# Fitting a nanobody to a sigma factor with a greasy, charge-rimmed surface

This site poses a problem of mixed chemistry. Its helices present leucine, valine, methionine and aromatic side chains, with arginines and aspartates close by. A binder has to cover the nonpolar surface without leaving those charges stranded, out of water and short of a partner.

The target is a sigma-70 family RNA polymerase sigma factor from Actinomycetes, possibly just one domain of it, and the binder is a 119-residue nanobody. All structures and outcomes here are model predictions, and none comes from an experiment.

Target sequence: MNRQPADFGTFYLQSRDGCLRAVYGTVGNLSLAEELVAEGFARAFASWRKVSVHPAPGAWVVRTALNLHISWWRRRRHETAWDQRFDRLDQAPAEPPLDAHVLAAVKALPLRQREVIALRVFMDLDTQDTAQALGIAPGTVKAHLSRAMATLRNELAARLIEEESR

Starting nanobody: QVQLVESGGGLVQPGGSLRLSCAASGFIFEFYDMYWVRQAPGKGPEWLSHMFALVGPAKYTDSVKGRFTISRDNAKNTLYLQMNSLKPDDTAVYYCVARMPVFPDRLYWGQGTQVTVSS

Predicted starting complex, target first:
């Protein structure tokens, strides 16, 4: 039996930052991610009787937020501000980060693969908890993760080649 | 729970070699940028080398370029640092650091392994 938070306030305080990071990592826009997560928590509150016994209530919020993003995108266009500007004058000790490319590549994944990345990578849930949260078999989670990672490798490799050829 | 455990440090004579390992668990290792950082007594941290997530090539600071080689084995969730032609100035605690792309404030540090280069 999984331990579940007894009340919504405790759940919100413990889960908000993790949910925000997971949604931001898949939609690539902080303001949009905050809006989607806020609505996801509002819906969790409205359905607290159901959500409080869910084996991964934070994953429920993230899934709800990502489904809202798809629905909102269909009715109106939300452009992710994909900044290519990594021109910092001060001393970053590493090469310019690939974070913008990672976000773009994740955003381009099919929905199920994005959901699996959000839960497995950004929320660090294991395969079983991810499977329960998404209502799919654990083997399907593994297959989606494997395909997502292969796509991300290919996309980032292509971008690194372009960077080095300059 | 994220864990990074360094090993392979020790005492070695100048000109010698060591291979450091960093065993990672609790996260999807391939999705993380990986770094080696060292801190010598009385000095600030020096970021020596890294490999970006997924497909990142190896990069090095000038002080170790040509002598140190970073590598990662994603199947074994392990980061390595091969250190050759060691000098007394290389004496430090060596740390493995993992960074999730997108979240630059999410750094996970290992406990460090001591490397001492001395006659």
């Amino acid at each position: 039996m999984n331990r579940q938070p007894a009340d919504f306030g405790t759940f919100y305080l413990q889960s908000r930052d993790g949910c925000l990071r997971a949604v931001y990592g898949t939609v690539g826009n902080l303001s949009l991610a905050e809006e989607l997560v806020a609505e996801g928590f509002a819906r969790a509150f409205a359905s607290w009787r159901k959500v409080s016994v869910h084996p991964a209530p934070g994953a429920w919020v993230v899934r709800t937020a990502l489904n809202l993003h798809i629905s909102w995108w269909r009715r109106r266009r939300h452009e992710t501000a994909w900044d290519q500007r990594f021109d910092r004058l001060d001393q970053a000790p590493a090469e310019p980060p690939l974070d913008a490319h990672v976000l773009a590549a994740v955003k381009a994944l099919p929905l199920r693969q994005r959901e699996v990345i959000a839960l497995r990578v950004f929320m660090d849930l294991d395969t079983q908890d991810t499977a329960q949260a998404l209502g799919i078999a654990p083997g399907t989670v593994k297959a989606h993760l494997s395909r997502a990672m292969a796509t991300l490798r290919n996309e980032l490799a292509a971008r690194l080649i372009e960077e080095e050829s300059r | 729970q994220v864990q990074l455990v360094e090993s392979g440090g020790g005492l070695v004579q100048p000109g010698g070699s060591l291979r450091l390992s960093c065993a990672a668990s609790g996260f999807i290792f391939e999705f993380y940028d990986m770094y080696w950082v060292r801190q010598a007594p009385g000095k600030g941290p020096e970021w020596l080398s890294h490999m970006f997530a997924l497909v990142g090539p190896a990069k090095y600071t000038d002080s170790v370029k040509g002598r140190f080689t970073i590598s990662r084995d994603n199947a074994k969730n392990t980061l390595y640092l091969q250190m050759n032609s060691l000098k007394p100035d290389d004496t430090a605690v060596y740390y493995c650091v993992a960074r999730m792309p997108v979240f630059p404030d999410r750094l996970y540090w290992g406990q460090g392994t001591q490397v001492t280069v001395s006659s």

Numbering runs sequentially along each chain, with no antibody scheme applied. Every swap is in the binder. Each variant is built on and compared with the reference, meaning the best design so far.

## 1. Positions 59, 100, 102 and 103

The swaps are K to H at position 59, M to A at 100, V to Y at 102 and F to M at 103. Computed binding goes down sharply.

In the reference, CDR3 residues M100 and F103 lie against target F122, and F103 also meets R21 and Y24. Binder V102 touches target Y24 and L103, while K59 only grazes target E95. The variant has no reliable placement. Disrupting this hydrophobic cluster is a plausible cause, but the swaps cannot be separated.

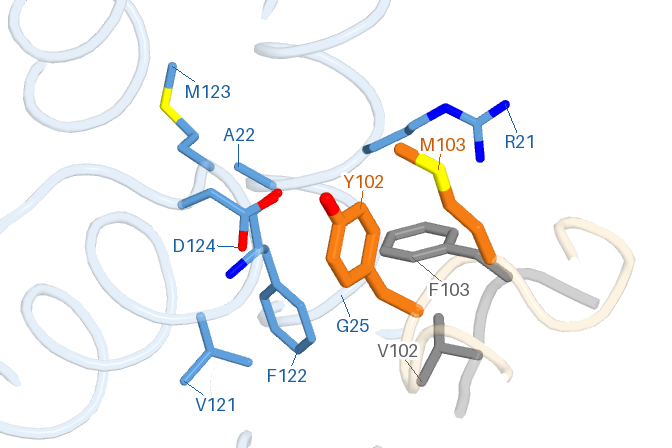
V to Y at 102 and F to M at 103, overlaid on the reference pose near target R21, V121 and F122, with old side chains gray, new ones orange and target residues blue. In every panel, a dashed line is a polar contact in that particular model; the text counts only contacts that most of the models share.

## 2. Positions 30, 50, 55 and 102

This variant combines E to I at position 30, H to Q at 50, V to Y at 55 and V to N at 102. The set is predicted to destabilize the complex severely.

Binder E30 normally forms a salt bridge with target R153, which isoleucine cannot do. V55 in CDR2 rests on target R153, L156, A157 and L160, where tyrosine may be too bulky. Asparagine makes a greasy CDR3 contact polar, whereas H50 hardly touches the target. No dependable pose emerges to distinguish these explanations.

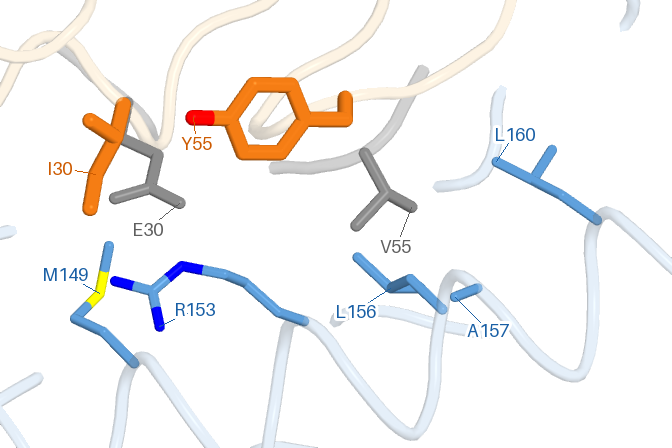
V to Y at 55 and E to I at 30, overlaid on the reference pose beside target M149, R153, L156 and L160.

## 3. Position 30

With E to Q at position 30, predicted binding is weaker.

Glutamine keeps this CDR1 residue's contact with target M149, but the salt bridge and packing with R153 give way to a hydrogen bond. A new contact between binder V102 and target V102 does not compensate. Since glutamine is nearly the same shape as glutamate, the negative charge itself probably matters.

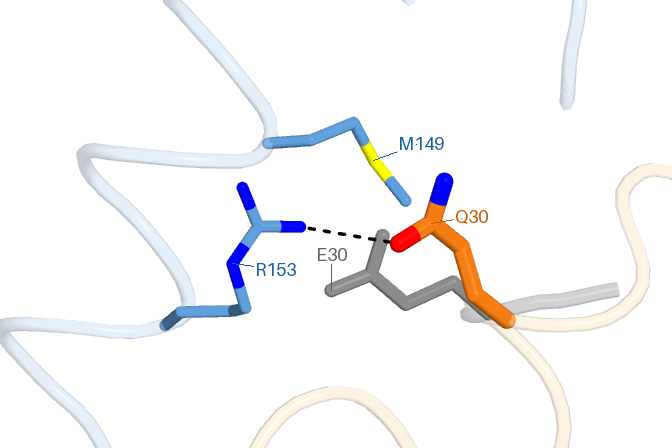
E to Q at 30 with target M149 and R153.

## 4. Position 30

Swapping E to Y at position 30 is computed to be highly unfavorable.

The binder no longer settles into a trustworthy pose. Tyrosine removes the charge facing target R153 and puts a rigid ring where a flexible chain lay along M149. That added mismatch may be why it fares worse than glutamine.

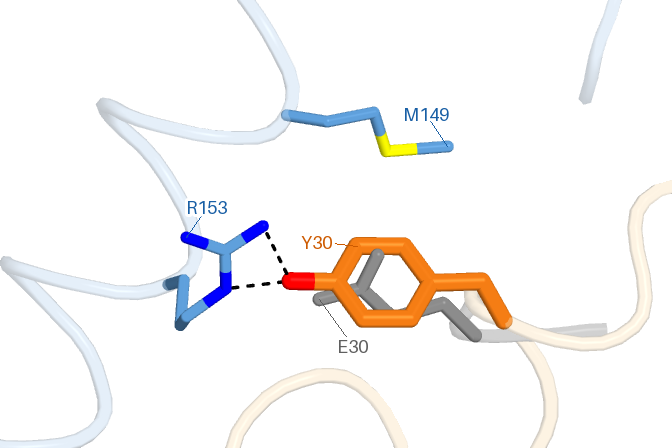
E to Y at 30 with target M149 and R153.

## 5. Position 31

After F to S at position 31, the modelled interface deteriorates badly.

Binder F31, in CDR1, sits among target V102, V121, F122, M149 and L152. Serine is too small and polar to fill that hydrophobic pocket, and the model cannot place the variant with confidence. This single swap suggests that the ring is an anchor.

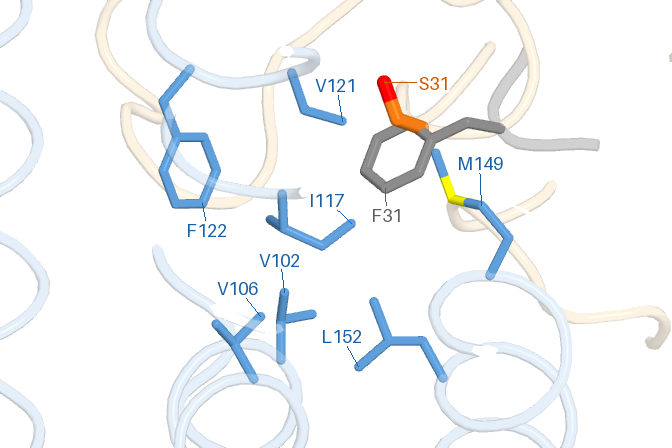
F to S at 31 among target V102, V121, F122, M149 and L152.

## 6. Position 104

The swap is P to D at position 104, and computed binding falls steeply.

Binder P104 only brushes target D99, so lost packing explains little. Aspartate could repel D99, and removing proline could loosen CDR3. Both ideas remain inferences, as the variant lacks a credible pose.

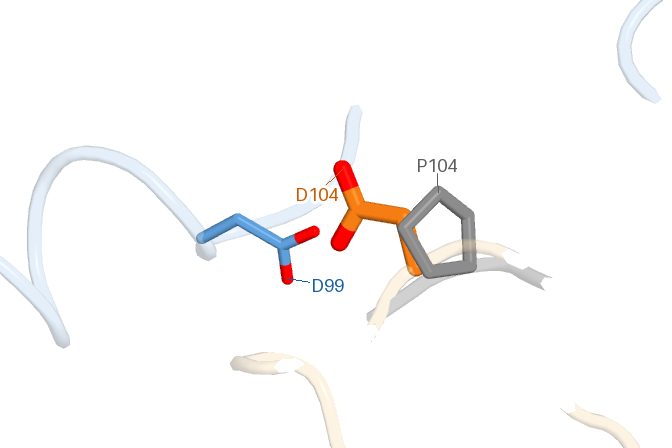
P to D at 104, overlaid on the reference pose near target D99.

## 7. Position 28

With I to F at position 28, predicted binding is essentially unchanged.

Isoleucine packs against target R120 and V121. Phenylalanine keeps V121 and trades R120 for L145 and M149, while binder E30 loses its packing against R153. The gains and losses apparently cancel, and the reference keeps I28.

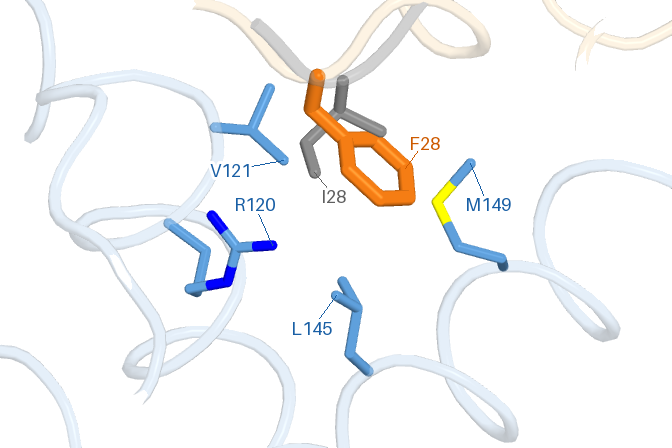
I to F at 28 with target R120, V121, L145 and M149.

## 8. Positions 50, 52, 101 and 106

Here the swaps are H to Y at position 50, F to L at 52, P to S at 101 and R to Q at 106. Together they are computed to be strongly unfavorable.

Binder F52 covers target loop residues P96 and L98, H50 skims E95, and P101 touches target V102. Glutamine at 106 should relieve a like-charge encounter with target R21, but any benefit is hidden in a variant with no reliable pose. Reduced nonpolar contact or crowding at 50 could be responsible.

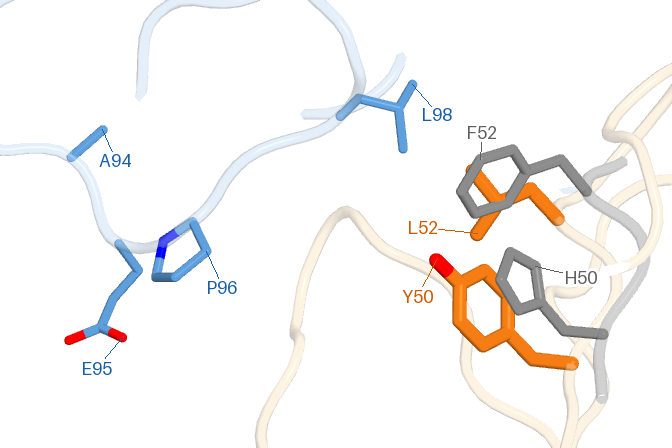
F to L at 52 and H to Y at 50 beside target A94, E95, P96 and L98.

## 9. Positions 105 and 107

This variant pairs D to F at position 105 with L to D at 107. Computed binding goes up, and it becomes the reference.

Neither original residue has a steady target contact. Afterwards, F105 only grazes target R21 and D107 still makes no lasting contact, but the pose shifts. Binder M100 gains target V121, and binder V102 packs on R21 and hydrogen-bonds to it through its backbone. Binder D33 also escapes the like charge of target D99, although the binder's W47 loses P93 and its L54 loses M149. The benefit seems indirect and belongs to the pair.

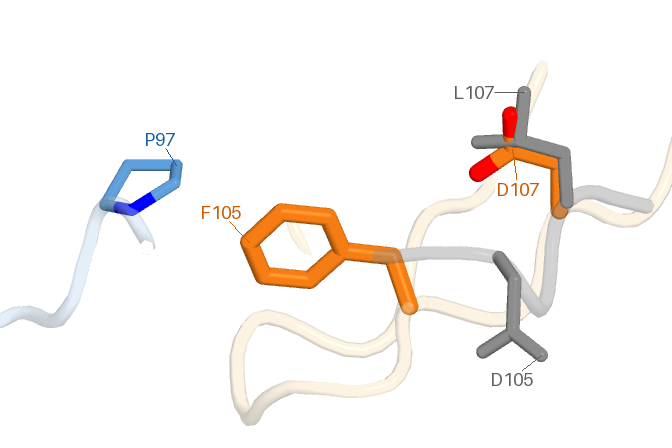
D to F at 105 and L to D at 107, with the earlier binder overlaid on the variant's pose and target P97 drawn.

## 10. Positions 30 and 105

Combining E to I at position 30 with F to N at 105 makes predicted binding much weaker.

The variant gives up the charge that pairs with target R153 and the ring near R21, and its placement is uncertain. The earlier single swaps make position 30 a reasonable suspect, though 105 may contribute.

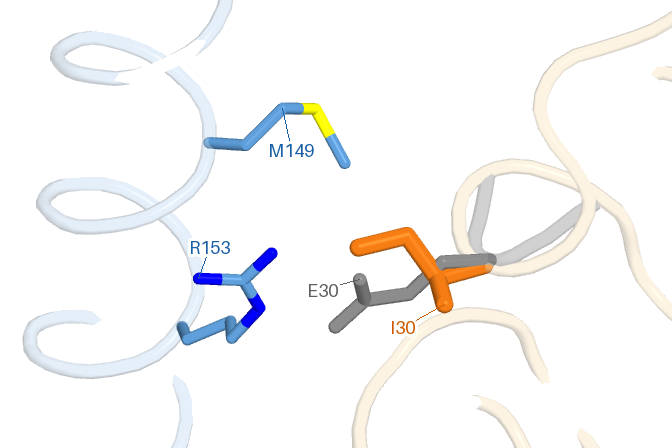
E to I at 30, overlaid on the reference pose with target M149 and R153.

## 11. Positions 28, 31, 105 and 108

The swaps are I to Q at position 28, F to Y at 31, F to I at 105 and Y to I at 108. The modelled interface deteriorates drastically.

Glutamine brings a polar group to target V121, and tyrosine adds a hydroxyl to the ring that fills the hydrophobic pocket. Binder F105 had only a light contact, but isoleucine at 108 cannot reproduce the hydrogen bond to target D124. Without a convincing pose, none can be singled out.

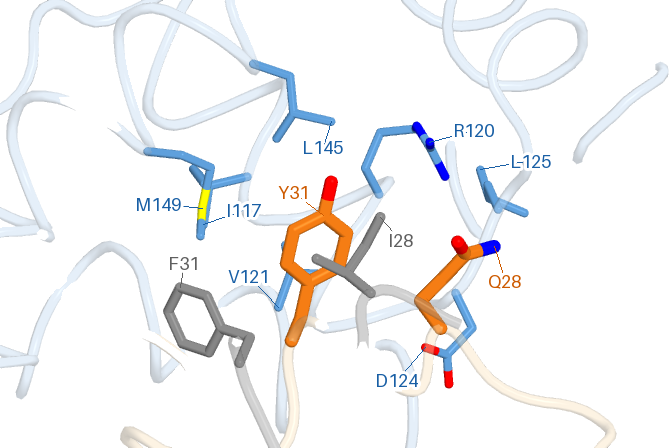
F to Y at 31 and I to Q at 28 near target I117, V121, L145 and M149.

## 12. Positions 28, 32, 100 and 106

This variant carries I to L at position 28, Y to M at 32, M to D at 100 and R to Y at 106. Computed binding goes down by a large margin.

Binder L28 adds target R120 and L145, Y106 hydrogen-bonds to R21, and position 32 stays out of contact. However, M100 packed on target R21, V121 and F122, while aspartate scarcely reaches R21 and F122. Binder V102 also loses R21, and P104 loses D17. A short, charged residue on this greasy patch is a likely culprit, though it is not tested alone.

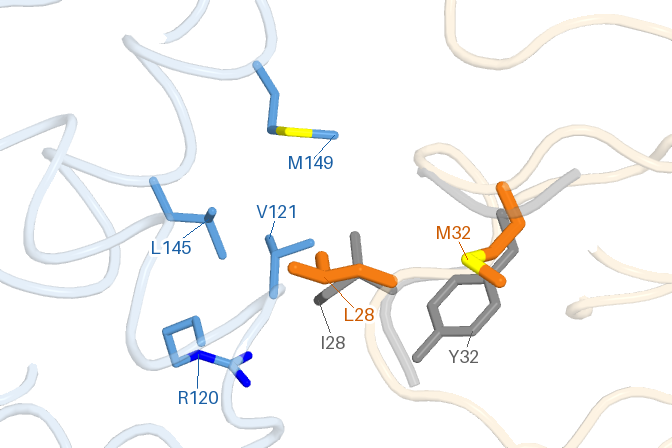
I to L at 28 and Y to M at 32, with target R120, V121, L145 and M149.

## 13. Position 26

G to V at position 26 is predicted to stabilize the complex, and the swap is carried forward.

Glycine has no steady contact, and valine just brushes target D124. The larger change is next door, where binder F27 now packs against target D124 and L125 and forms a backbone hydrogen bond to D124. Binder V102 loses target Y24. Valine may restrict the CDR1 backbone in a way that presents F27 better.

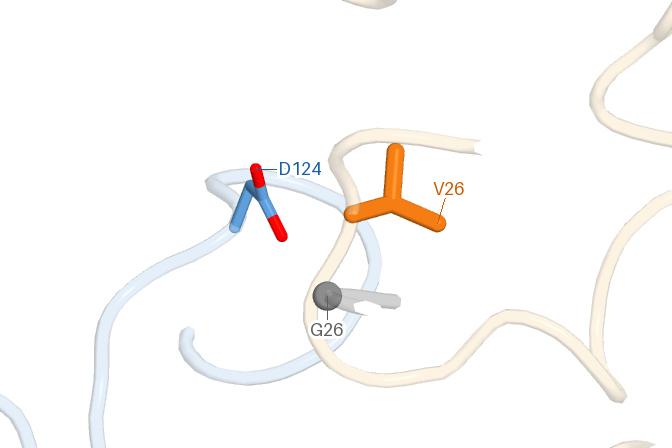
G to V at 26 beside target D124.

## 14. Positions 31, 35, 57 and 103

With F to N at position 31, Y to P at 35, P to R at 57 and F to M at 103, predicted binding is far weaker.

Asparagine replaces the pocket-filling ring, which by now also reaches target I117. Binder F103 had been lying on target Y24 and L30, and P57 lightly on L160. Y35 makes no steady contact, but proline there could disturb the fold. No reliable pose is found, echoing the serine result at 31 without isolating the cause.

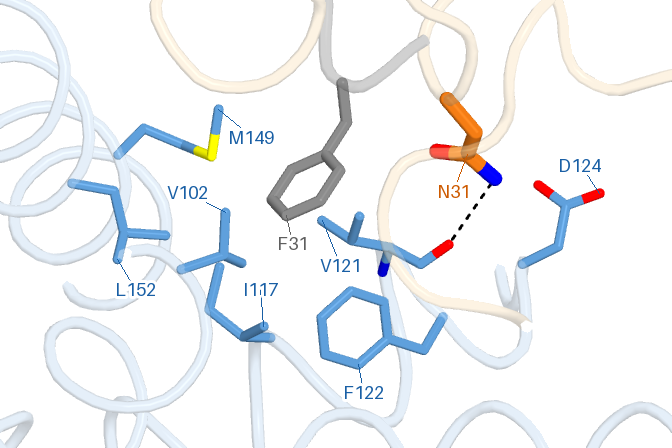
F to N at 31 among target V102, I117, V121, F122, M149 and L152.

## 15. Position 104

On its own, P to Y at position 104 is computed to be unfavorable.

In this reference, proline nestles against target D17, L20 and R21, with a backbone hydrogen bond to R21. Tyrosine merely skims Y24. The pose shifts, and binder M100 and V102 both lose R21. New contacts from binder F52 to target P96, and from binder V102 to target V102 and L103, apparently fail to cover the loss.

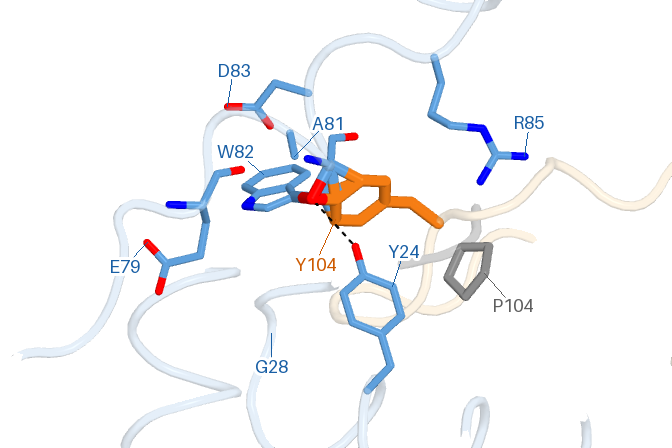
P to Y at 104, with target residues including Y24, G28 and W82.

## 16. Positions 101, 102, 104 and 106

The swaps are P to A at position 101, V to G at 102, P to Y at 104 and R to I at 106. The modelled interface improves, and all four enter the reference.

The pose shifts again. Binder A101 keeps proline's contact with target V102, while G102 gives up valine's contacts with R21 and F122 and makes a backbone hydrogen bond to D99. Binder F103 gains target R21, L103 and F122. I106 packs on target D17, giving up arginine's salt bridge there but also its repulsion with R16. Binder F31 loses I117, and L54 loses M149 and L152.

Y104 still makes only glancing contacts. Since it is unfavorable alone, its neighbors probably matter: alanine and glycine may let CDR3 rearrange so that F103 seats better.

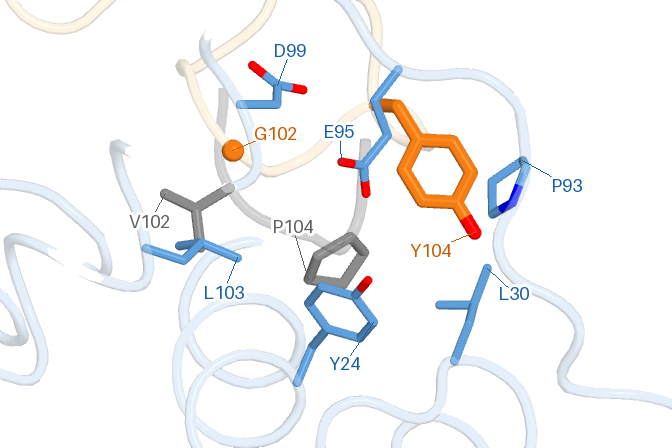
P to Y at 104 and V to G at 102, with the earlier binder overlaid on the variant's pose near target Y24, L30, D99 and L103.

## 17. Positions 28 and 106

I to Y at position 28 comes with I to L at 106. Computed binding drops heavily.

In the reference, binder I28 packs on target R120, V121 and M149, and I106 on D17. The variant has no dependable pose. Phenylalanine was tolerated at 28 earlier, so bulk alone is a poor explanation. The hydroxyl, the altered pose or the different branching at 106 could each be involved.

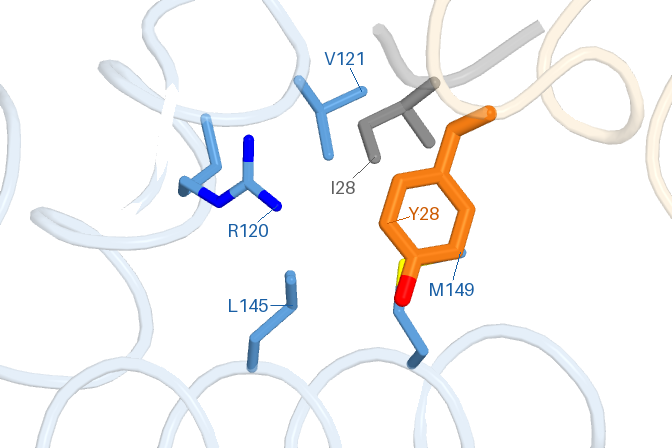
I to Y at 28 with target R120, V121, L145 and M149.

## What this target wants from a binder

The best design is variant 16, with a confidently modelled interface and much stronger predicted binding than the start. It carries V26, A101, G102, Y104, F105, I106 and D107.

Its sequence: QVQLVESGGGLVQPGGSLRLSCAASVFIFEFYDMYWVRQAPGKGPEWLSHMFALVGPAKYTDSVKGRFTISRDNAKNTLYLQMNSLKPDDTAVYYCVARMAGFYFIDYWGQGTQVTVSS

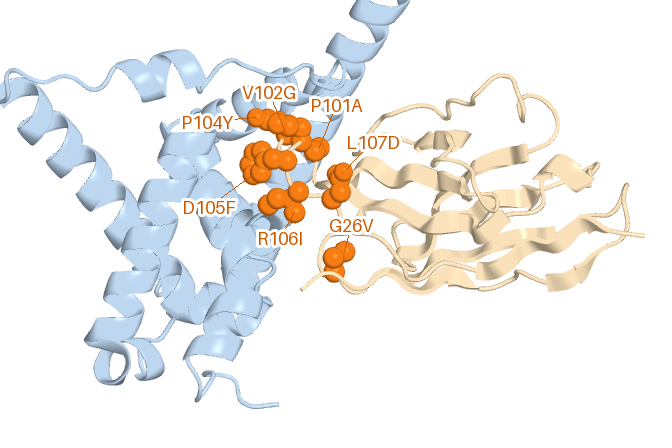
The whole final complex, with the target pale blue, the binder pale orange and side chains that differ from the start as orange spheres.

The predictions most clearly favor phenylalanine at binder position 31, filling the pocket around target V121, F122, M149 and L152, and glutamate at 30, pairing with R153. Position 28 accepts isoleucine or phenylalanine. Valine at 26 appears to help F27 reach the target's D124 loop.

Other preferences rest on contacts and grouped swaps. In CDR3, the models favor hydrophobic M100 and F103 against target F122, small residues at 101 and 102, and F105 on target L20, Y24 and L30. Binder Y108 hydrogen-bonds to target D17 and R21. In CDR2, nonpolar F52 covers target P96 and P97, while L54, V55 and P57 line the helix from R153 to L160.

The predictions argue against a small polar residue at 31, losing the charge at 30 and, less certainly, adding charge at 100. They also disfavor aspartate or tyrosine as lone swaps at 104, where tyrosine is accepted only along with changes to the surrounding loop.